# Shaping a minibinder for ArdA

The target is the antirestriction protein ArdA from Streptococcus.

Target sequence: MVNFSDEPRRDSVTFFEQILARHDKIFTYQELDNFVYELLLEDGTKYLVWLTNKYTVSINDVVEKIAEGLDALVTISGWNDYTYEAKEYALQQHFGLFKIREFMGALNYPDPSQYYMEIDEEDGKRLYGEHGYKFD

Starting binder: NDILEEILKKLNELEKELDKAKDEKSRYKVEKKFEKVQKFFQKLYRKEGIFDEEVFRQTIKVRKKLRKQ

The predicted pose of the binder on its target:
């Protein structure tokens, strides 16, 4: 039986928590219910993040998590992605929508929600910044 | 609660020790004591959701002083 759960796998949760514990901008964190994490950032800001294993995050997922009062959504697996529409909406709403590598870079910026990685389509190298990413 | 007050008291004592530290040996001793207190406070938040704004601000203050010198 194939288990295609939107829930993060145990090893993904362990990996994510190791990132939280090691990130320079995160003072500490607490796991709440349903894979929501409350991060206490070094500047005193509390940042609510939902960790998901959804294969493709859509605009509806972003709308739902904003309505729940969260600040961000992180996809943990390298196979997971989000739609162009979801990312554009998240940017407009100042809601963080990230793959894990974007999440790690975003916390170094004053408004993490505006961070994304730009990918050069010819050589696949990543660029970073507050703009300039490309969707497929 | 009593544990957060005790952490704050220890942090205040460490700040005073750090302000008086004259050499690297004294500074290193303060740093090691601070690391233990910081880890304990971080664990209270992580494991039990216990947080205090004054304790947090004092923790960051001492941490920044240690980084400057």
């Amino acid at each position: 039986m194939v288990n295609f759960s939107d829930e993060p796998r145990r090893d993904s949760v362990t990996f994510f928590e190791q990132i939280l514990a090691r990130h320079d901008k995160i003072f500490t964190y607490q796991e709440l219910d349903n894979f929501v994490y409350e991060l206490l950032l070094e500047d005193g800001t509390k940042y609510l993040v939902w960790l998901t294993n959804k294969y493709t995050v859509s605009i509806n997922d972003v709308v739902e998590k904003i309505a729940e009062g969260l600040d961000a959504l992180v996809t943990i697996s390298g196979w997971n992605d989000y739609t162009y529409e979801a990312k554009e909406y998240a940017l407009q709403q100042h809601f963080g929508l990230f793959k894990i590598r974007e999440f790690m870079g975003a916390l170094n910026y004053p408004d993490p929600s505006q961070y994304y990685m730009e990918i050069d389509e010819e050589d696949g190298k990543r660029l970073y910044g507050e703009h300039g990413y490309k969707f497929d | 609660n009593d544990i957060l007050e005790e952490i704050l008291k220890k942090l205040n004592e460490l700040e005073k020790e750090l302000d008086k530290a004259k050499d690297e040996k004294s500074r290193y001793k303060v740093e090691k004591k601070f690391e233990k207190v910081q880890k304990f406070f971080q664990k209270l938040y992580r494991k039990e959701g216990i947080f205090d704004e004054e304790v947090f601000r004092q923790t960051i203050k001492v941490r920044k002083k240690l980084r400057k010198q």

All structures here are modeled, and the effects on binding are computed estimates, untested by experiment.

## 1. I60H and R63V

On the binder's third helix, I60 rests against target F27 and E42, and R63 forms a salt bridge with that glutamate. Is this candidate affinity-enhancing, affinity-reducing or neutral?

Prediction: Affinity-reducing. No reliable pose emerges, but valine cannot replace arginine's charge pairing, which may contribute. The starting design remains the running best.

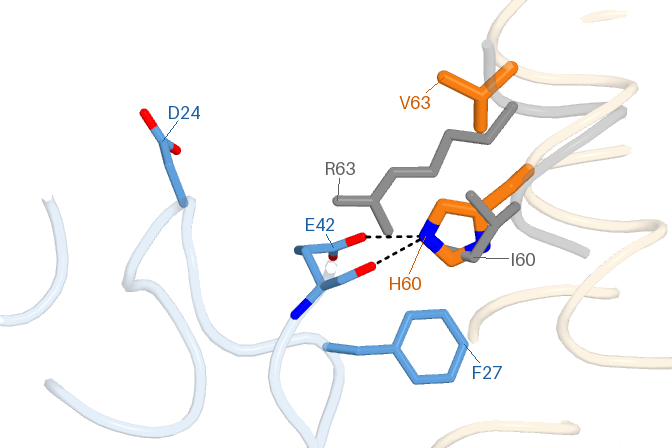
I60H and R63V near target D24, F27 and E42, with old side chains gray, new ones orange and target residues blue. These views use one predicted model apiece and draw its polar contacts as dashes; only those that persist from model to model count as bonds in the text.

## 2. Q42N, E48G and F51N

Binder Q42, on helix 2, hydrogen-bonds with target F27 and T28. E48 grazes target Q30, and loop residue F51 leans on target L40. Is this candidate worth pursuing?

Prediction: No, it is expected to bind far worse. Its placement is uncertain; a shorter amide and a lost aromatic ring could both loosen the fit.

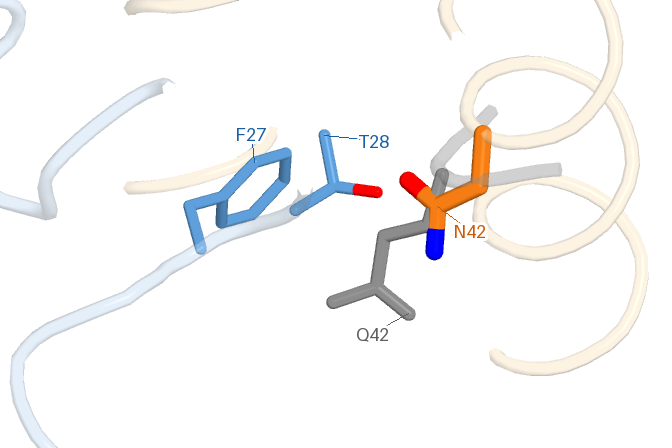
Q42N beside target F27 and T28.

## 3. Q38H, G49A and R63N

Binder Q38, on helix 2, touches target F27, loop residue G49 skims target Q30, and R63 pairs with target E42. Do these substitutions leave binding intact?

Prediction: No, modeled binding is badly impaired. The new contacts are unresolved. Losing arginine's charge is again a suspect, though not tested alone.

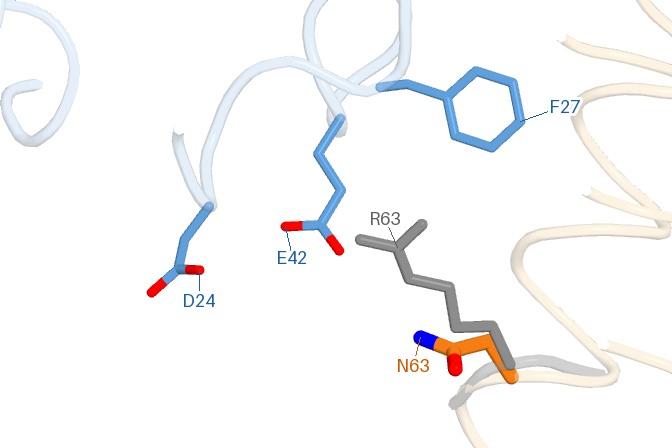
R63N overlaid on the earlier pose, with target D24, F27 and E42.

## 4. F41R, F51L and R67Y

Binder F41 and F51 sit against target F27 and L40 respectively, while R67 forms a salt bridge with target E42. True or false: this candidate strengthens binding?

Prediction: False; computed binding gets much weaker. There is no dependable pose, but trading a nonpolar ring for a charge while removing a salt bridge is plausibly costly.

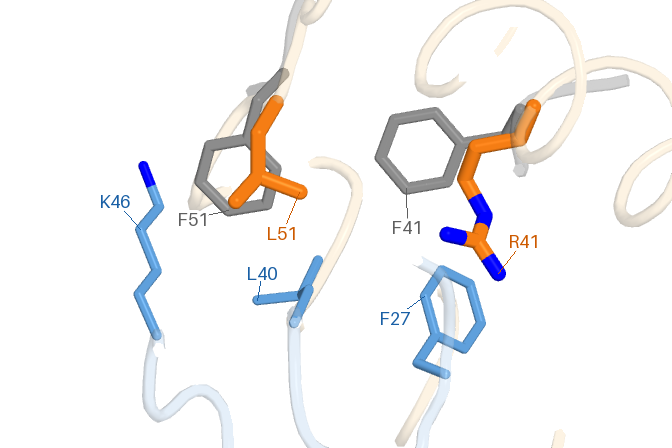
F51L and F41R overlaid on the earlier pose, with target F27, L40 and K46.

## 5. Q38R and F56M

Binder Q38 contacts target F27, and F56, on helix 3, nestles among target F27, L40, E42 and G44. Where does this candidate land relative to the running best?

Prediction: Far below it. Its binding geometry is unclear. Flexible methionine may cover this patch less well than a flat ring, though Q38R could also be responsible.

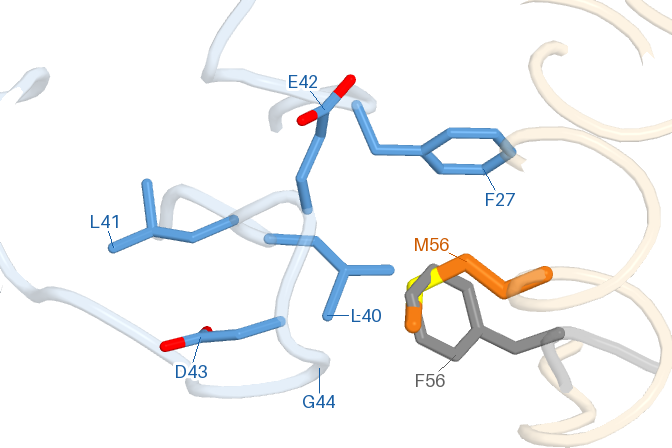
F56M among target F27, L40, E42 and G44.

## 6. R46H and I60V

Binder R46, on helix 2, lies against target Y29, and I60 against target F27 and E42. Do these substitutions enhance affinity, reduce it or leave it unchanged?

Prediction: They enhance predicted affinity, and both enter the running best. H46 touches target T28, Y29 and Q30, hydrogen-bonding to T28 and the Y29 backbone. V60 keeps only its contact with target E42.

Binder R63 and R67 gain hydrogen bonds to the target backbone at I26 and D24 respectively, while binder Q42 and Y45 shed some contacts. Smaller side chains may let the helices settle more favorably, but neither substitution can take sole credit.

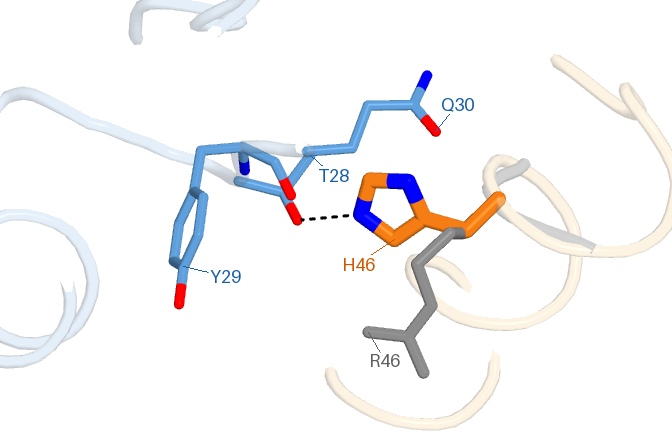
R46H with target T28, Y29 and Q30, the old binder overlaid on the new pose.

## 7. S26A and Q38K

Both positions lie on binder helix 2, where S26 has no lasting target contact and Q38 touches target F27. Is this candidate worth pursuing?

Prediction: No, its modeled binding is far worse. K38 still touches F27 and binder K64 reaches target E42, but binder R63 loses its E42 salt bridge and F27 packing. That indirect loss may matter more than the lysine's own fit.

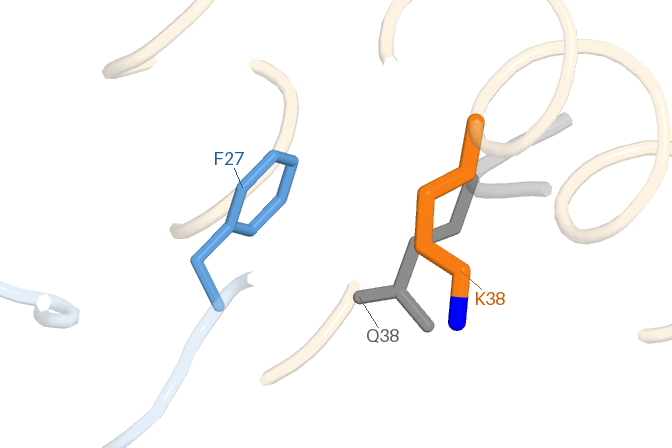
Q38K beside target F27.

## 8. F41I, Q42A and F56D

All three binder residues contact target F27, with Q42 bonding to its backbone and F56 also reaching target L40, E42 and G44. Does binding survive intact?

Prediction: No, it is expected to suffer severely. No clear pose forms. Aspartate would bring negative charge near target E42, and the other substitutions probably thin the packing around F27.

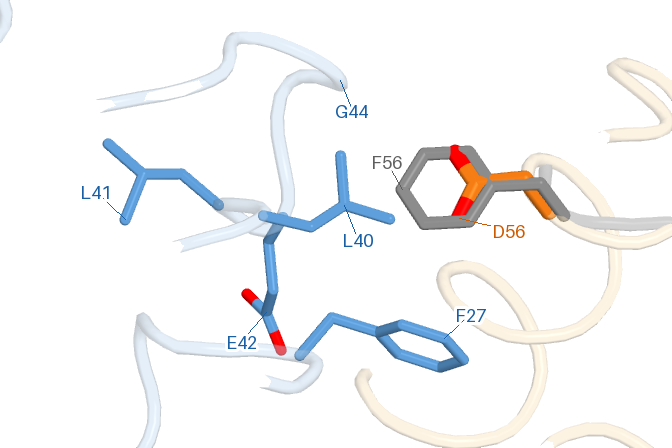
F56D overlaid on the earlier pose, with target F27, L40, E42 and G44.

## 9. F51H, R63E and K64P

Binder R63 bonds to the target backbone at D24 and I26, touches F27 and pairs with E42. Binder F51 and K64 only brush the target. True or false: these substitutions strengthen binding?

Prediction: False; predicted binding weakens sharply. The complex is unresolved, but glutamate could repel target E42, and proline could disrupt helix 3.

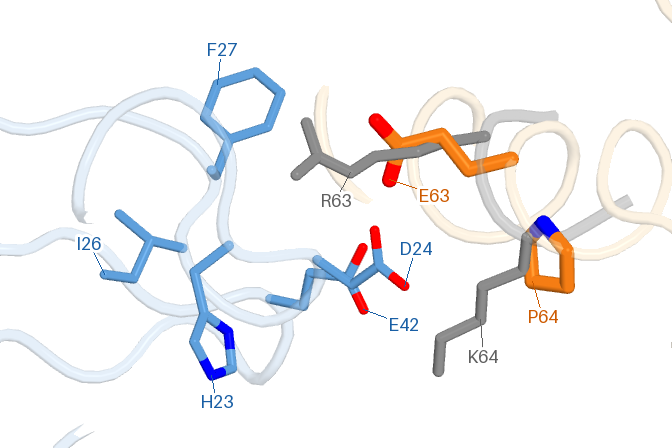
R63E and K64P overlaid on the earlier pose, with target D24, I26, F27 and E42.

## 10. K32Q, Q42V and E48Q

Binder Q42 touches target F27 and T28 and bonds to the F27 backbone. K32 and E48 make no persistent contact. Where does this candidate land against the running best?

Prediction: About on par, so it is not carried forward. V42 keeps the packing without the hydrogen bond, suggesting that bond is dispensable. New contacts, from binder Y45 to target K46 and binder V60 to target F27, may offset the losses.

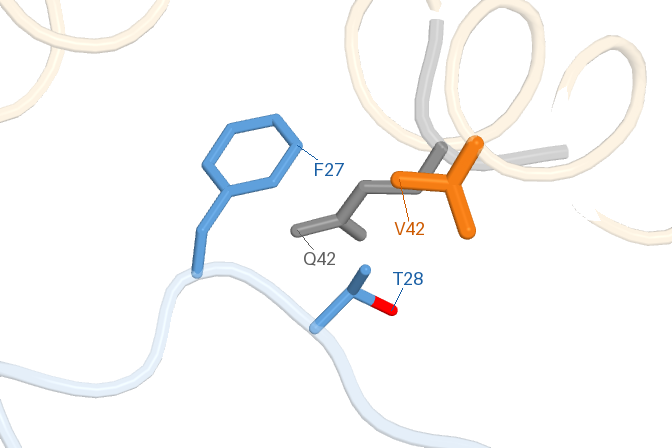
Q42V beside target F27 and T28.

## 11. F56V and K64H

Binder F56 spans target F27, L40, E42 and G44, whereas K64 hardly reaches E42. Is this pair affinity-enhancing, affinity-reducing or neutral?

Prediction: Strongly affinity-reducing, as modeled. Without a trustworthy pose the cause is uncertain, but valine is probably too small to replace the ring.

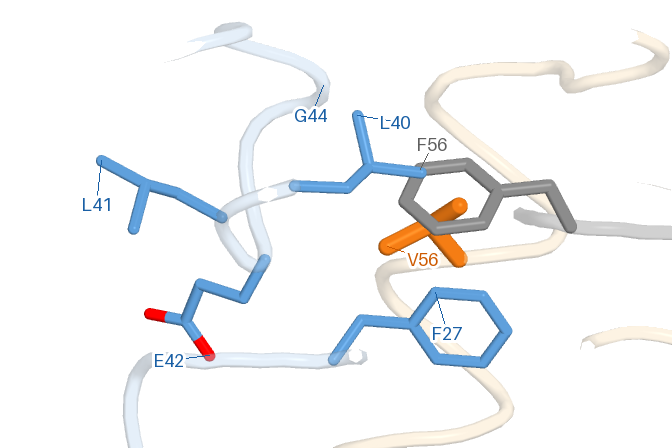
F56V among target F27, L40, E42 and G44.

## 12. Q38E and R63Y

Binder Q38 meets target F27, while R63 links the target's D24 and I26 backbone to E42. Is this candidate worth pursuing?

Prediction: No, it is expected to bind much worse. It finds no convincing placement. Adding a negative charge and removing a positive one likely suits this acidic site poorly.

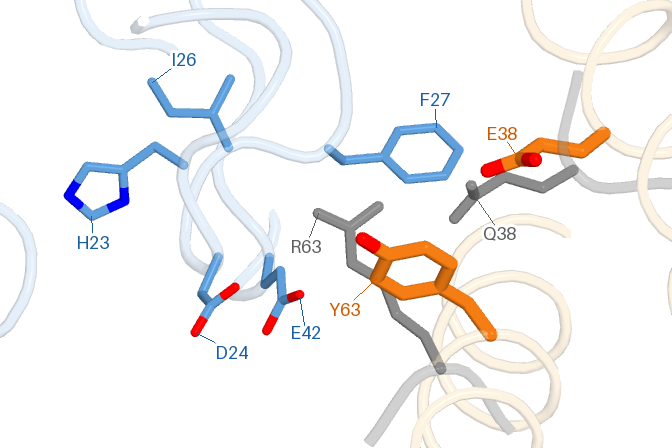
R63Y and Q38E with target D24, I26, F27 and E42.

## 13. Q42S, R63D and R67H

Binder Q42 bonds to the target's F27 backbone. Both arginines pair with target E42, and R67 also with target D24. Do these substitutions leave binding intact?

Prediction: No, computed binding drops steeply. The contacts cannot be assigned, but aspartate and a mostly neutral histidine seem poor replacements for the salt-bridging arginines.

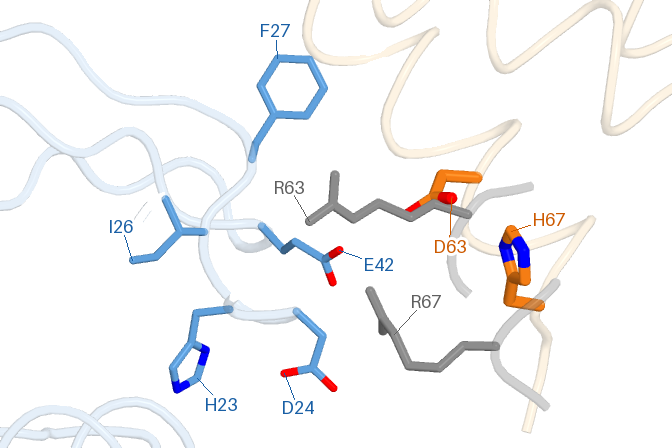
R63D and R67H near target H23, D24, I26 and E42.

## 14. Q38A, F56Y and T59V

Binder Q38, F56 and T59 all press against target F27, and F56 extends to target L40, E42 and G44. True or false: this candidate binds more tightly?

Prediction: False; modeled binding is far weaker, with no settled pose. Tyrosine's hydroxyl might not fit, although the other substitutions cloud that reading.

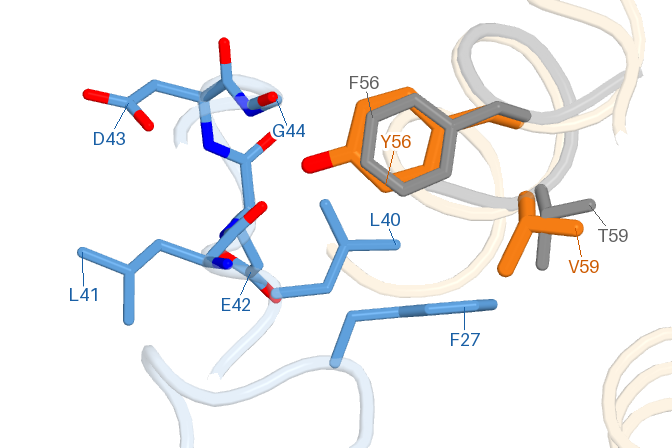
F56Y and T59V overlaid on the earlier pose, with target F27, L40, E42 and G44.

## 15. D23T, Q38K and Q42V

Binder D23 sits in a loop without sustained target contact. Q38 and Q42 both touch target F27, with Q42 bonding to its backbone. Where does this candidate land relative to the running best?

Prediction: Above it, and all three substitutions are kept. K38 now supplies the hydrogen bond to the F27 backbone, while V42 rests on target F27 and T28. Binder V60 regains F27 contact, though H46 loses its hydrogen bonds.

Candidate 7 fared badly with Q38K, and candidate 10 was neutral with Q42V. Perhaps valine frees the backbone site for lysine, making them useful together, though D23T may also contribute.

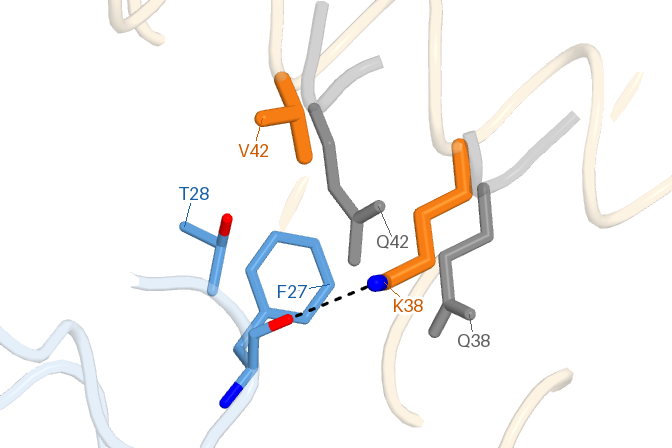
Q42V and Q38K beside target F27 and T28.

## 16. E5D and T59I

Binder E5, on helix 1, has no regular target contact; T59, on helix 3, touches target F27. Is this candidate affinity-enhancing, affinity-reducing or neutral?

Prediction: Affinity-reducing. I59 still touches F27, but binder R63 loses its bond to the target's I26 backbone. The extra bulk may nudge the arginine, or aspartate may destabilize helix 1.

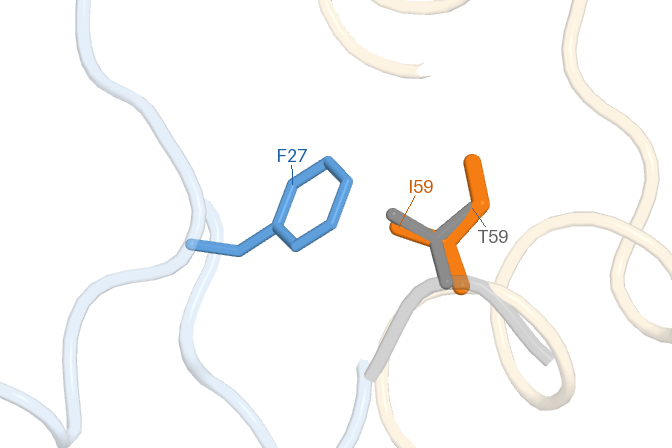
T59I beside target F27.

## 17. I3A, E31W and E48Q

Binder I3 lies on helix 1, and E31 and E48 on helix 2. None consistently touches the target. Is this candidate worth pursuing?

Prediction: Yes, it is expected to bind better and becomes the running best. The new residues make no stable target contacts either, and binder V42 loses touch with target F27. The contacts do not explain this gain.

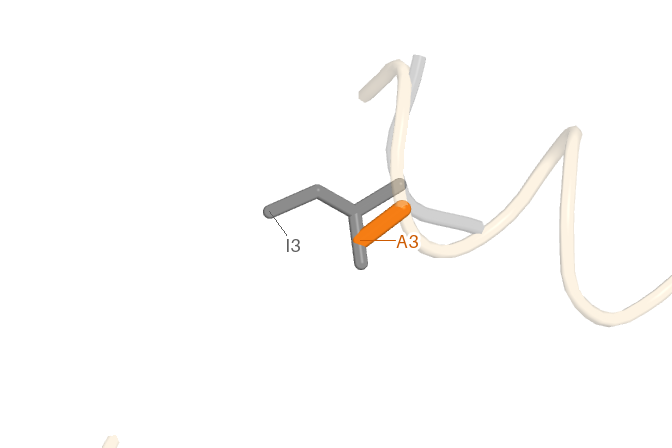
I3A, with no target residue close enough to draw.

## 18. F56I, R63L and R67H

Binder F56 covers target F27, L40, E42 and G44, while the arginines engage target E42 and the loop around D24. Does binding stay intact?

Prediction: No, predicted binding is greatly impaired. I56 retains only target F27 and L40, and L63 and H67 disengage. The lost packing and salt bridges probably outweigh new contacts from binder Y45 and H46.

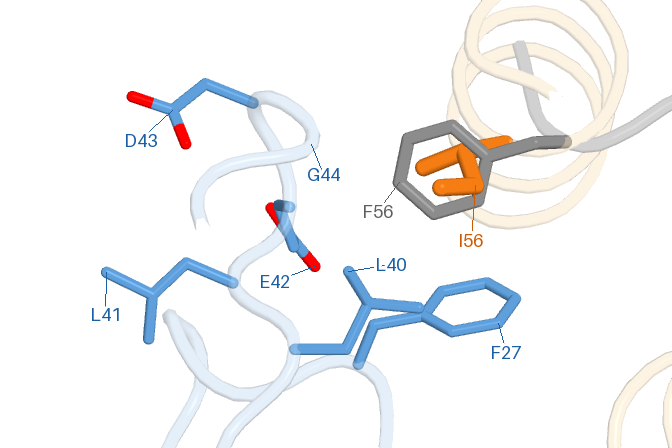
F56I among target F27, L40, E42 and G44.

## What ArdA wants from a binder

Candidate 17 is the overall best, with far better predicted binding than the start. It carries I3A, D23T, E31W, Q38K, Q42V, R46H, E48Q and I60V.

Final binder: NDALEEILKKLNELEKELDKAKTEKSRYKVWKKFEKVKKFFVKLYHKQGIFDEEVFRQTVKVRKKLRKQ

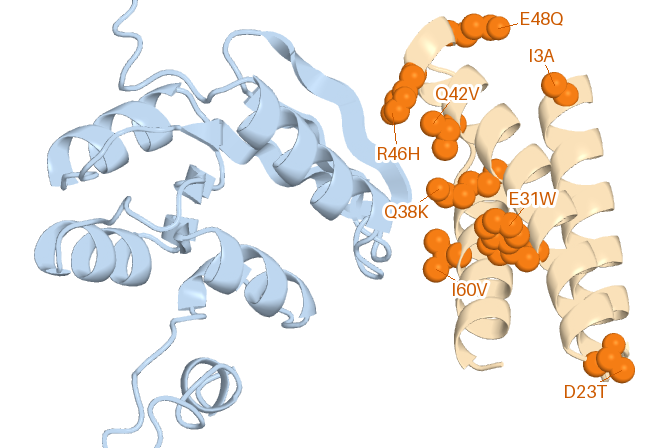
The final complex, with the target pale blue, the binder pale orange and substituted side chains as orange spheres.

The predictions favor surrounding target F27 with side chains from two helices: phenylalanines at binder positions 41 and 56, compact T59 and V60, and a backbone-bonding K38 accompanied by V42. Further along helix 2, binder Y45 rests on target L40 and hydrogen-bonds to target E38 and K46, while binder H46 covers target T28 and Q30.

They also favor arginines at binder positions 63 and 67, which between them pair with target D24 and E42 and bond to the loop's backbone. Every candidate replacing F41, F56, R63 or R67 fares worse, although always alongside other substitutions. The models therefore argue against altering those rings or charges, placing acidic residues opposite target E42, or putting proline in helix 3.